The target is a VRR-NUC domain-containing protein from Desulfovibrio.

Target sequence: MPTPKIGRVRKIIPSEHAEQAALFDWWNLQHADRRELLFAIPNGGARTAITGARLKAEGVRKGIPDVFLALPCGGHAGLWIEMKRQAGSHPTPTQAAMLARLRNVGYAAKVCCGFDEAKAAIERYLAGREV

Starting nanobody, numbered sequentially along the chain: QVQLQESGGGLVQPGGSLRLSCAASGFTISYYAMGWFRQAPGKEREFVAASLAGGGRTNYADSVKGRFTISTDNAKNTVYLQMNSLNSGDTAVYYCAASDFVLGNTLDEEDVKYWGQGTQVTVSS

Structure prediction before any mutation:
Amino acid sequence: MPTPKIGRVRKIIPSEHAEQAALFDWWNLQHADRRELLFAIPNGGARTAITGARLKAEGVRKGIPDVFLALPCGGHAGLWIEMKRQAGSHPTPTQAAMLARLRNVGYAAKVCCGFDEAKAAIERYLAGREV
Amino acid sequence: QVQLQESGGGLVQPGGSLRLSCAASGFTISYYAMGWFRQAPGKEREFVAASLAGGGRTNYADSVKGRFTISTDNAKNTVYLQMNSLNSGDTAVYYCAASDFVLGNTLDEEDVKYWGQGTQVTVSS
């Protein structure tokens, strides 16, 4: 039986929101001169009954990745990142199909499990341009 | 559980042919870049072939161009490497590889997400 002081001695895995926020904290600090070129795609909203319908009417797409780096590099038109909270997570079939579509039209795209993977993907991507 | 399972390796005479297969489970190969690497004794693992963007583009190492052909069967979730005109320089363990992150026109080893266990190909006279 877990105890209140430590639960089942499990660490709380950061939410997808927390991992994404950490990514933007890092980006905004390390790339201040191009801060606006990394941005999130709104995929959720307020919990009111009409929020989902409003987002859909405004062009939100199922499976679109969470984050976009709007910087052409290494022959790619930009980098799309699907954020997941933990290692071993897989994209849904809809997300996987969208990632493949985006790659086919000239983007780089990656599923990243947590902040560290997303940071590494951005760094790897940018290394191609800086040649 | 993601798995890549190679088969089709073996002993072959110089000038011979062999077809390697890599059956994937736990993911859909058409959403990934699929490729083959090989490692000869005493050497670093090297790129052999890739089928990029769900099979639309292929790339080959210079040492195998014109002799090897990568292909995919999406219905069977399987990638193949047809190896013709084999020579002793092709002796190696061959590894199937999958990546969801391809930069440029090749599959870099550091971007490989899933590896197979490898299958031995031996070309001997």
């Amino acid at each position: 039986m877990p105890t209140p002081k430590i639960g089942r001695v499990r660490k709380i895995i950061p939410s997808e929101h927390a991992e994404q926020a950490a990514l933007f904290d890092w980006w905004n600090l390390q790339h201040a001169d191009r801060r606006e070129l990394l941005f999130a795609i709104p995929n959720g909203g307020a919990r009111t009954a009409i929020t989902g319908a409003r987002l859909k009417a405004e062009g939100v797409r199922k499976g679109i990745p969470d984050v976009f780096l709007a910087l052409p590099c290494g022959g790619h038109a930009g980098l799309w990142i699907e954020m997941k909270r933990q290692a071993g997570s897989h994209p849904t079939p809809t997300q996987a199909a969208m990632l493949a579509r985006l790659r086919n039209v000239g983007y780089a795209a990656k599923v990243c499990c947590g902040f560290d993977e997303a940071k590494a993907a951005i760094e790897r991507y940018l290394a191609g341009r800086e040649v | 559980q993601v798995q890549l399972q190679e088969s089709g390796g073996g002993l072959v005479q110089p000038g011979g042919s062999l077809r390697l297969s890599c059956a994937a489970s736990g993911f859909t190969i058409s959403y990934y870049a699929m490729g083959w690497f090989r490692q000869a004794p005493g050497k670093e693992r090297e790129f052999v072939a890739a089928s990029l963007a769900g099979g639309g583009r292929t790339n080959y190492a210079d040492s195998v161009k014109g002799r090897f052909t990568i292909s995919t069967d999406n219905a069977k979730n399987t990638v193949y490497l047809q190896m013709n005109s084999l020579n002793s320089g092709d002796t190696a363990v061959y590894y199937c590889a999958a990546s969801d992150f391809v930069l440029g026109n090749t599959l870099d080893e550091e971007d490989v997400k899933y590896w197979g266990q490898g299958t031995q190909v031996t070309v001997s006279s």

Every structure here, like every gain or loss in binding, is a computational estimate rather than a measurement.

Is giving the binder asparagine in place of Asp100 and glutamate in place of Asp108 a neutral change as far as binding goes? Asp100 forms a salt bridge with the target's Lys110 and a backbone hydrogen bond to its Arg103, while Asp108 pairs with its Arg124.

Prediction: No, it's highly detrimental. No reliable bound structure emerges. Asparagine removes a well-placed negative charge and glutamate shifts another, so either salt bridge could suffer.

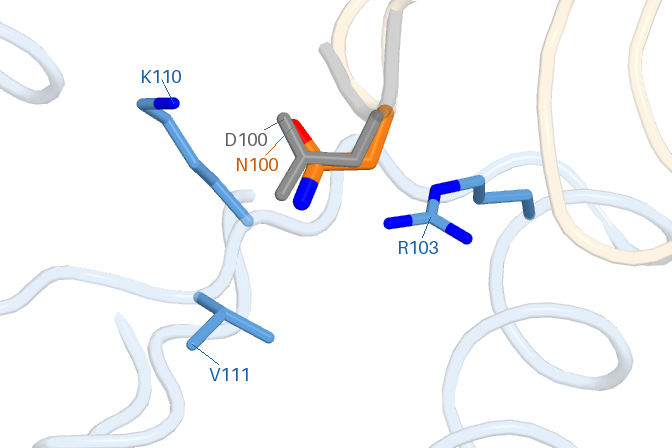
Asparagine (orange) in place of Asp100 (gray), overlaid on the starting pose, with target Arg103, Lys110 and Val111 in blue. Only one of the repeated predictions is pictured each time, with dashes for its possible hydrogen bonds; the text goes by what most predictions agree on, which may be fewer bonds.

Does putting proline in place of Gly26 and leucine in place of Ser30 leave binding unchanged? Both positions lie in the binder's CDR1 loop, and neither has a steady contact with the target.

Prediction: No, binding goes up sharply, and this candidate becomes the current lead. Leu30 rests against Ala96, Ala97 and Ala100 on a target helix, a nonpolar patch that probably suits leucine better than small, polar serine. Pro26 makes no steady contact but may stiffen the loop. The binder's Phe27 also gains target His90, and its Tyr31 trades target Ala97 for Pro91 and Leu99, although its Asp108 loses its salt bridge.

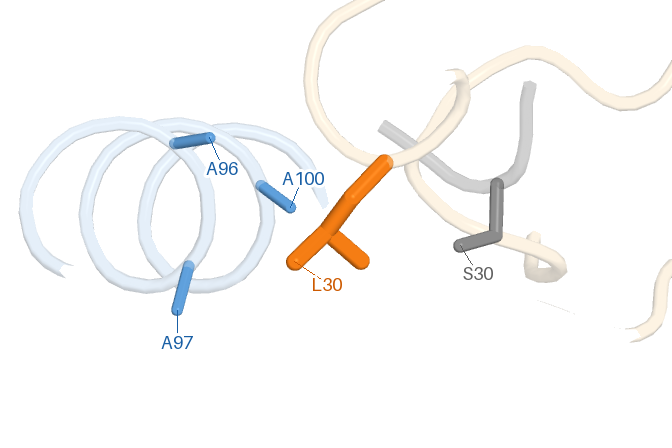
Leucine in place of Ser30, with target Ala96, Ala97 and Ala100.

Would you expect histidine in place of Tyr31, leucine in place of Tyr32 and tryptophan in place of Phe101 to loosen this binder's hold? Tyr31 lies against target residues including Pro91 and Leu99 and hydrogen-bonds to the Val111 backbone. Tyr32 hydrogen-bonds to target His90, and Phe101, in CDR3, nestles among target Leu79, Ala109, Lys110, Ala121 and Arg124.

Prediction: Yes, it loosens greatly. His31 loses the bond to target Val111, probably for lack of reach, and Leu32 has no hydroxyl to offer target His90. The bulkier Trp101 exchanges target Ala109 for Tyr125.

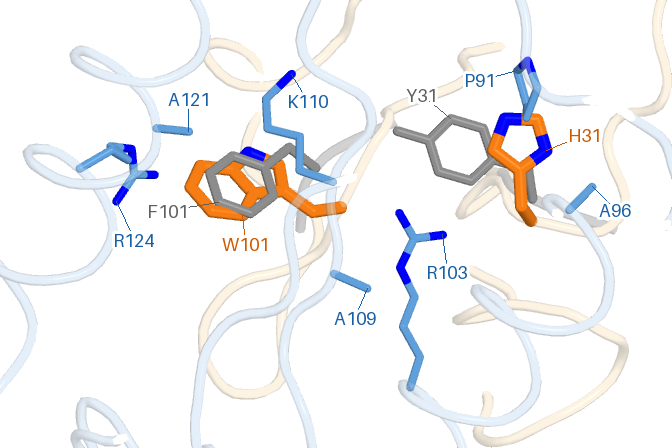
Histidine in place of Tyr31 and tryptophan in place of Phe101, with target residues including Pro91, Ala109 and Arg124.

Is it neutral for binding to put leucine in place of Phe27, tryptophan in place of Tyr31 and threonine in place of Arg57? Phe27 leans on target His90, while Tyr31 and Arg57 hydrogen-bond to the target backbone at Val111 and Arg103, respectively.

Prediction: No, it's very detrimental. Leu27 only grazes target His90, and Thr57 has no lasting contact. Trp31 keeps much of tyrosine's packing but misses the bond to target Val111, and the binder's Tyr32 loses its bond too. The lost hydrogen bonds may outweigh the salt bridges gained at target Arg124.

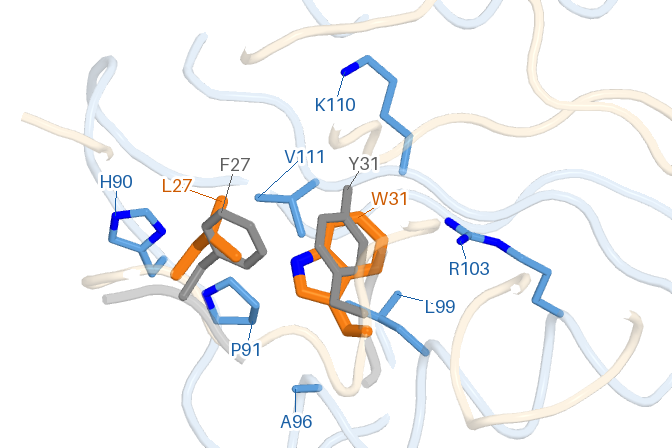
Tryptophan in place of Tyr31 and leucine in place of Phe27, with target residues including His90, Pro91 and Val111.

Does serine in place of Thr28, with leucine in place of Phe101, leave binding unchanged? Thr28 just brushes target Ala96, whereas Phe101 sits between the target's strands and the helix carrying Ala121.

Prediction: No, binding goes down steeply. The binder cannot be placed with confidence. Leucine is hydrophobic too, but may not fill the space as a flat ring does.

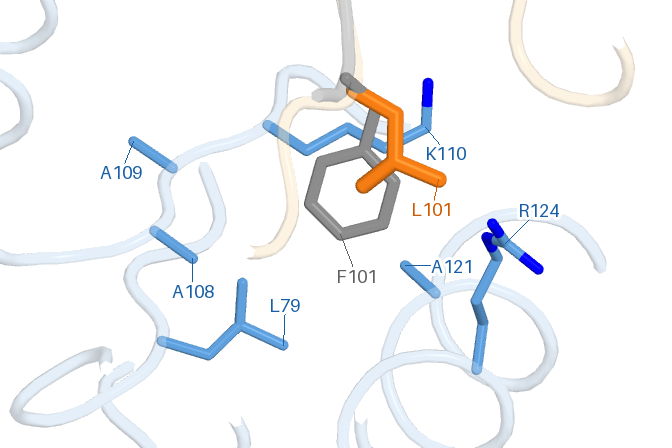
Leucine in place of Phe101, with target residues including Leu79, Ala109 and Ala121.

Would you expect a looser hold with tyrosine in place of Arg57, glutamine in place of Phe101 and tryptophan in place of Asp111? Arg57 bonds to the target's Arg103 backbone, Phe101 occupies the pocket by its Leu79, and Asp111 forms a salt bridge with its Arg124.

Prediction: Yes, much looser. No convincing complex forms in the model. A polar amide in a largely nonpolar pocket and the loss of a charge pair are both plausible causes.

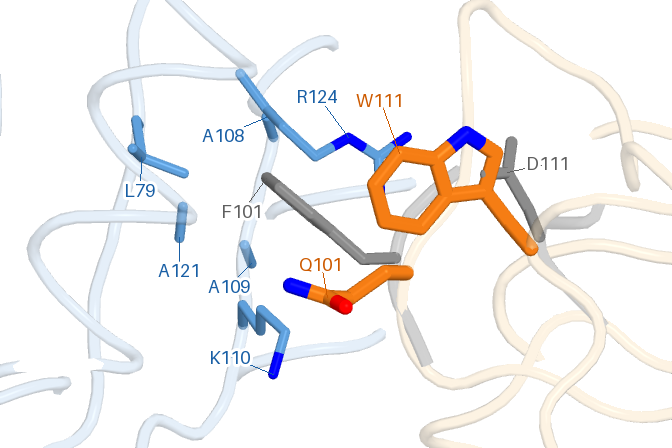
Glutamine in place of Phe101 and tryptophan in place of Asp111, overlaid on the lead's pose near target Leu79, Ala121 and Arg124.

Is the combination of tryptophan in place of Phe27, serine in place of Gly104 and serine in place of Asp108 neutral for binding? Phe27 touches target His90, Gly104 makes a backbone hydrogen bond to target His76, and Asp108 has no steady partner in the current lead.

Prediction: No, it's beneficial, and all three mutations pass into the current lead. Trp27 both presses against target His90 and hydrogen-bonds to it, plausibly through the ring NH that phenylalanine lacks. Neither serine holds a contact, but the binder's Leu103 now makes a backbone bond to target His76, and its Phe101 adds one to target Arg124. The credit cannot be assigned to one mutation.

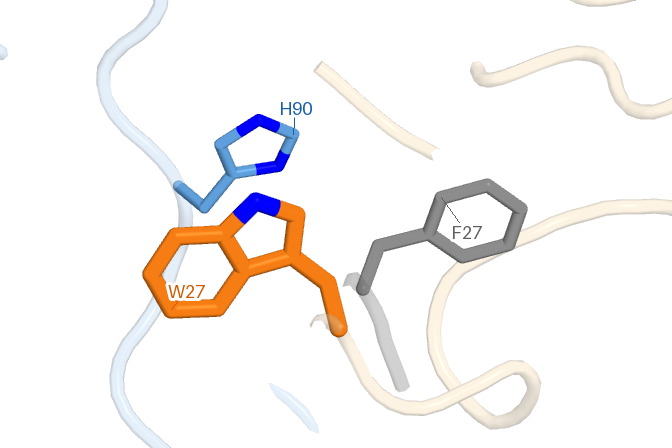
Tryptophan in place of Phe27, with target His90.

Does binding stay the same with glycine in place of Asp111 and serine in place of Tyr114? Asp111 pairs with target Arg124, while Tyr114 only skims target His90.

Prediction: No, binding drops a long way. The bound arrangement is uncertain. Glycine cannot form the salt bridge, and both smaller residues may leave CDR3 less well supported.

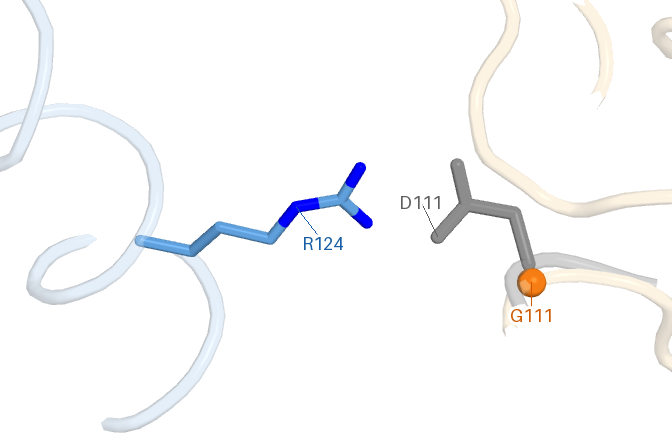
Glycine in place of Asp111, overlaid on the lead's pose beside target Arg124.

Would you expect phenylalanine in place of each of Leu30, Tyr31 and Asp100 to loosen the binder's grip? Leu30 covers target Ala97 and Ala100, Tyr31 bonds to the target's Val111 backbone, and Asp100 pairs with target Lys110.

Prediction: Yes, it loosens severely. There is no dependable structure to inspect, but phenylalanine offers neither tyrosine's hydroxyl nor aspartate's charge, so both polar links are presumably lost.

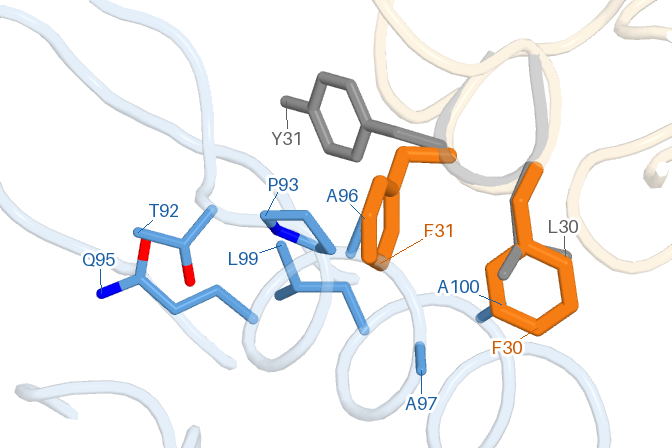
Phenylalanine in place of Tyr31 and Leu30, overlaid on the lead's pose near target Ala96, Ala97, Leu99 and Ala100.

Is it a neutral change to put glutamine in place of Gly54, valine in place of Gly55 and glutamate in place of Asp100? In CDR2, Gly54 scarcely meets target Ala100 and Gly55 has no steady contact. Asp100 holds the salt bridge to target Lys110.

Prediction: No, it's strongly detrimental. The binder finds no clear position. Glutamate keeps the charge but may carry it too far, and replacing the glycines could strain CDR2.

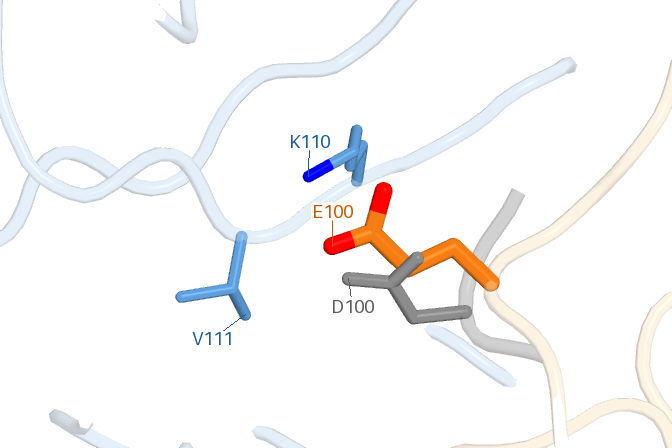
Glutamate in place of Asp100, overlaid on the lead's pose with target Lys110 and Val111.

Do glutamine in place of Tyr31 and tyrosine in place of Gly54 leave binding unchanged? Tyr31 fits against target Pro91, Leu99, Arg103 and Val111, and Gly54 lies at the fringe of target Ala100.

Prediction: No, binding falls heavily. The new contacts cannot be read reliably. Glutamine can hydrogen-bond but lacks a ring's broad packing surface, and there may be little room for tyrosine at position 54.

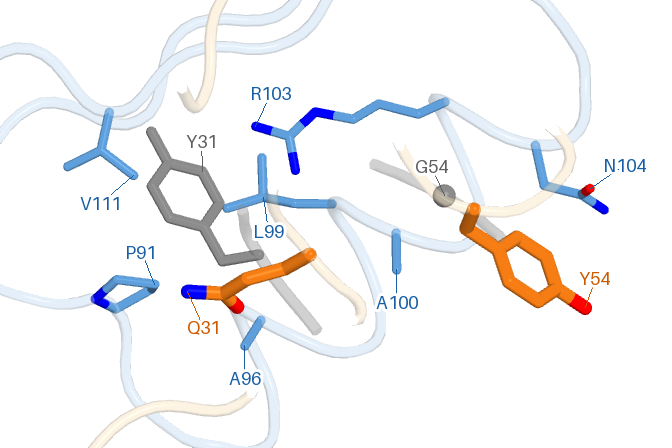
Glutamine in place of Tyr31 and tyrosine in place of Gly54, with target residues including Pro91, Ala100 and Val111.

Would you expect the hold to weaken with isoleucine in place of Leu30, proline in place of Phe101 and threonine in place of Val102? Leu30 covers the target's alanine patch, Phe101 fills its pocket and makes a backbone bond to target Arg124, and Val102 has no regular partner.

Prediction: Yes, it weakens greatly. The modelled complex is too uncertain to interpret. Proline is a likely contributor, since it removes the aromatic ring and constrains the backbone.

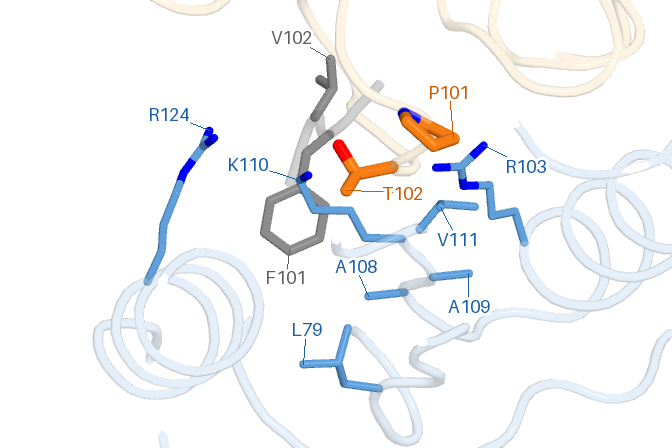
Proline in place of Phe101 and threonine in place of Val102, overlaid on the lead's pose near target Leu79, Lys110 and Arg124.

Are phenylalanine in place of Leu30 and asparagine in place of Tyr114 neutral as far as binding goes? Leu30 sits on target Ala97 and Ala100, and Tyr114 makes only glancing contact with target His90.

Prediction: No, they're highly detrimental. Neither new residue keeps a steady contact. The binder's Trp27 loses its hydrogen bond and its Tyr31 stops packing against target Leu99 and Arg103, although its Glu110 gains a salt bridge to target Arg124. Phenylalanine may fit the alanine patch poorly and disturb the rest of CDR1.

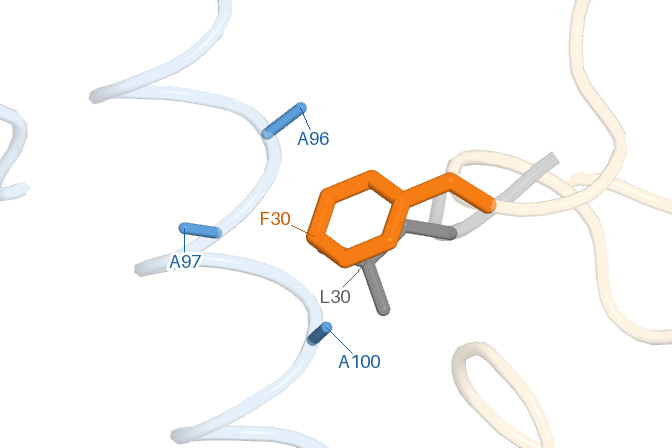
Phenylalanine in place of Leu30, with target Ala96, Ala97 and Ala100.

Is binding unchanged by arginine in place of Gly54 and tyrosine in place of Phe101? Gly54 lightly touches target Ala100, while Phe101's neighbours include target Leu79, Ala109 and Ala121.

Prediction: No, binding goes far down. No trustworthy placement results. Tyrosine may bury a hydroxyl without a partner, and arginine adds bulk and positive charge near target Arg103.

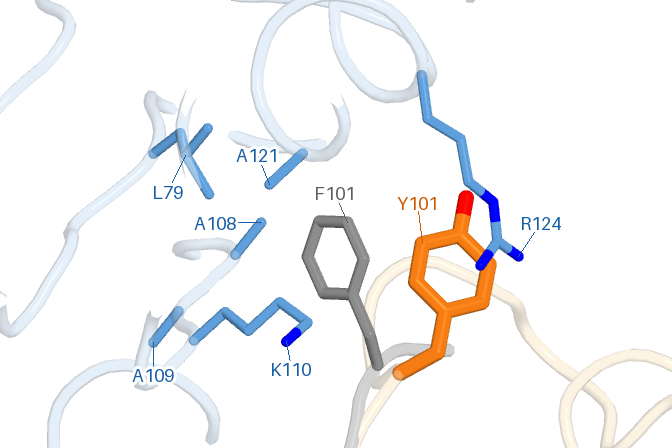
Tyrosine in place of Phe101, overlaid on the lead's pose near target Leu79, Ala109 and Ala121.

Would you expect tyrosine in place of Trp27, aspartate in place of Ala53 and tyrosine in place of Gly54 to loosen the hold? Trp27 packs and hydrogen-bonds with target His90, Ala53 rests on target Arg103, and Gly54 grazes target Ala100.

Prediction: Yes, it loosens by a wide margin. The binder's position is unresolved. Aspartate might seem a natural partner for arginine, but crowding in CDR2 or a poorer fit to target His90 could outweigh any attraction.

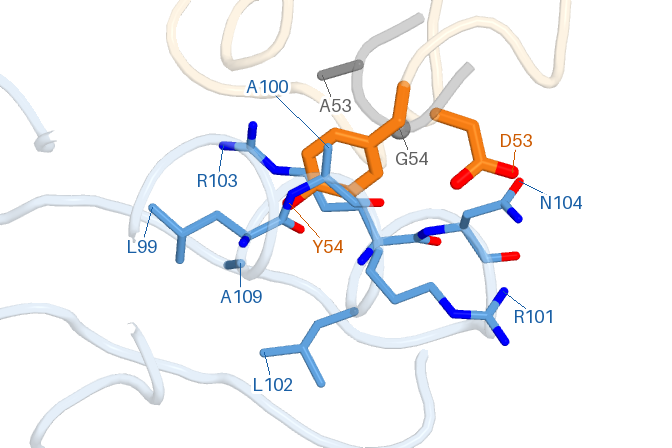
Aspartate in place of Ala53 and tyrosine in place of Gly54, overlaid on the lead's pose near target Ala100, Arg103 and Asn104.

The best design overall carries Pro26, Trp27, Leu30, Ser104 and Ser108. It is predicted to bind far better than the starting nanobody, with a confidently modelled interface.

Final sequence: QVQLQESGGGLVQPGGSLRLSCAASPWTILYYAMGWFRQAPGKEREFVAASLAGGGRTNYADSVKGRFTISTDNAKNTVYLQMNSLNSGDTAVYYCAASDFVLSNTLSEEDVKYWGQGTQVTVSS

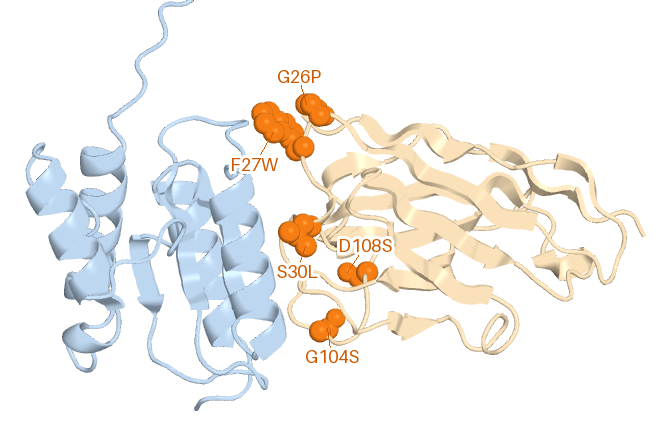
The whole final complex, with the target in pale blue, the binder in pale orange and side chains that differ from the start as orange spheres.

In CDR1, the predictions favor leucine at position 30 against the target's helical alanines, and tryptophan at 27 to pack and hydrogen-bond with target His90, which the binder's Tyr32 also engages. At 31 they favor tyrosine, whose ring lies against target Pro91 and Leu99 while its hydroxyl reaches the Val111 backbone.

In CDR3, they favor phenylalanine at 101, in the pocket lined by target Leu79, Ala109 and Ala121, with the binder's Leu103 alongside on target His76, Arg124 and Tyr125. Short acidic side chains at 100 and 111 complement target Lys110 and Arg124. Extra salt bridges to that arginine appear dispensable.

The changes to avoid are larger residues at binder positions 53 to 55, phenylalanine at 30, loss of either aspartate at 100 or 111, and even similar-looking substitutes for Tyr31 or Phe101. Every candidate combines mutations, so these preferences are inferences, but together they suggest that predicted binding depends on closely fitted nonpolar side chains supported by well-placed hydrogen bonds and charges.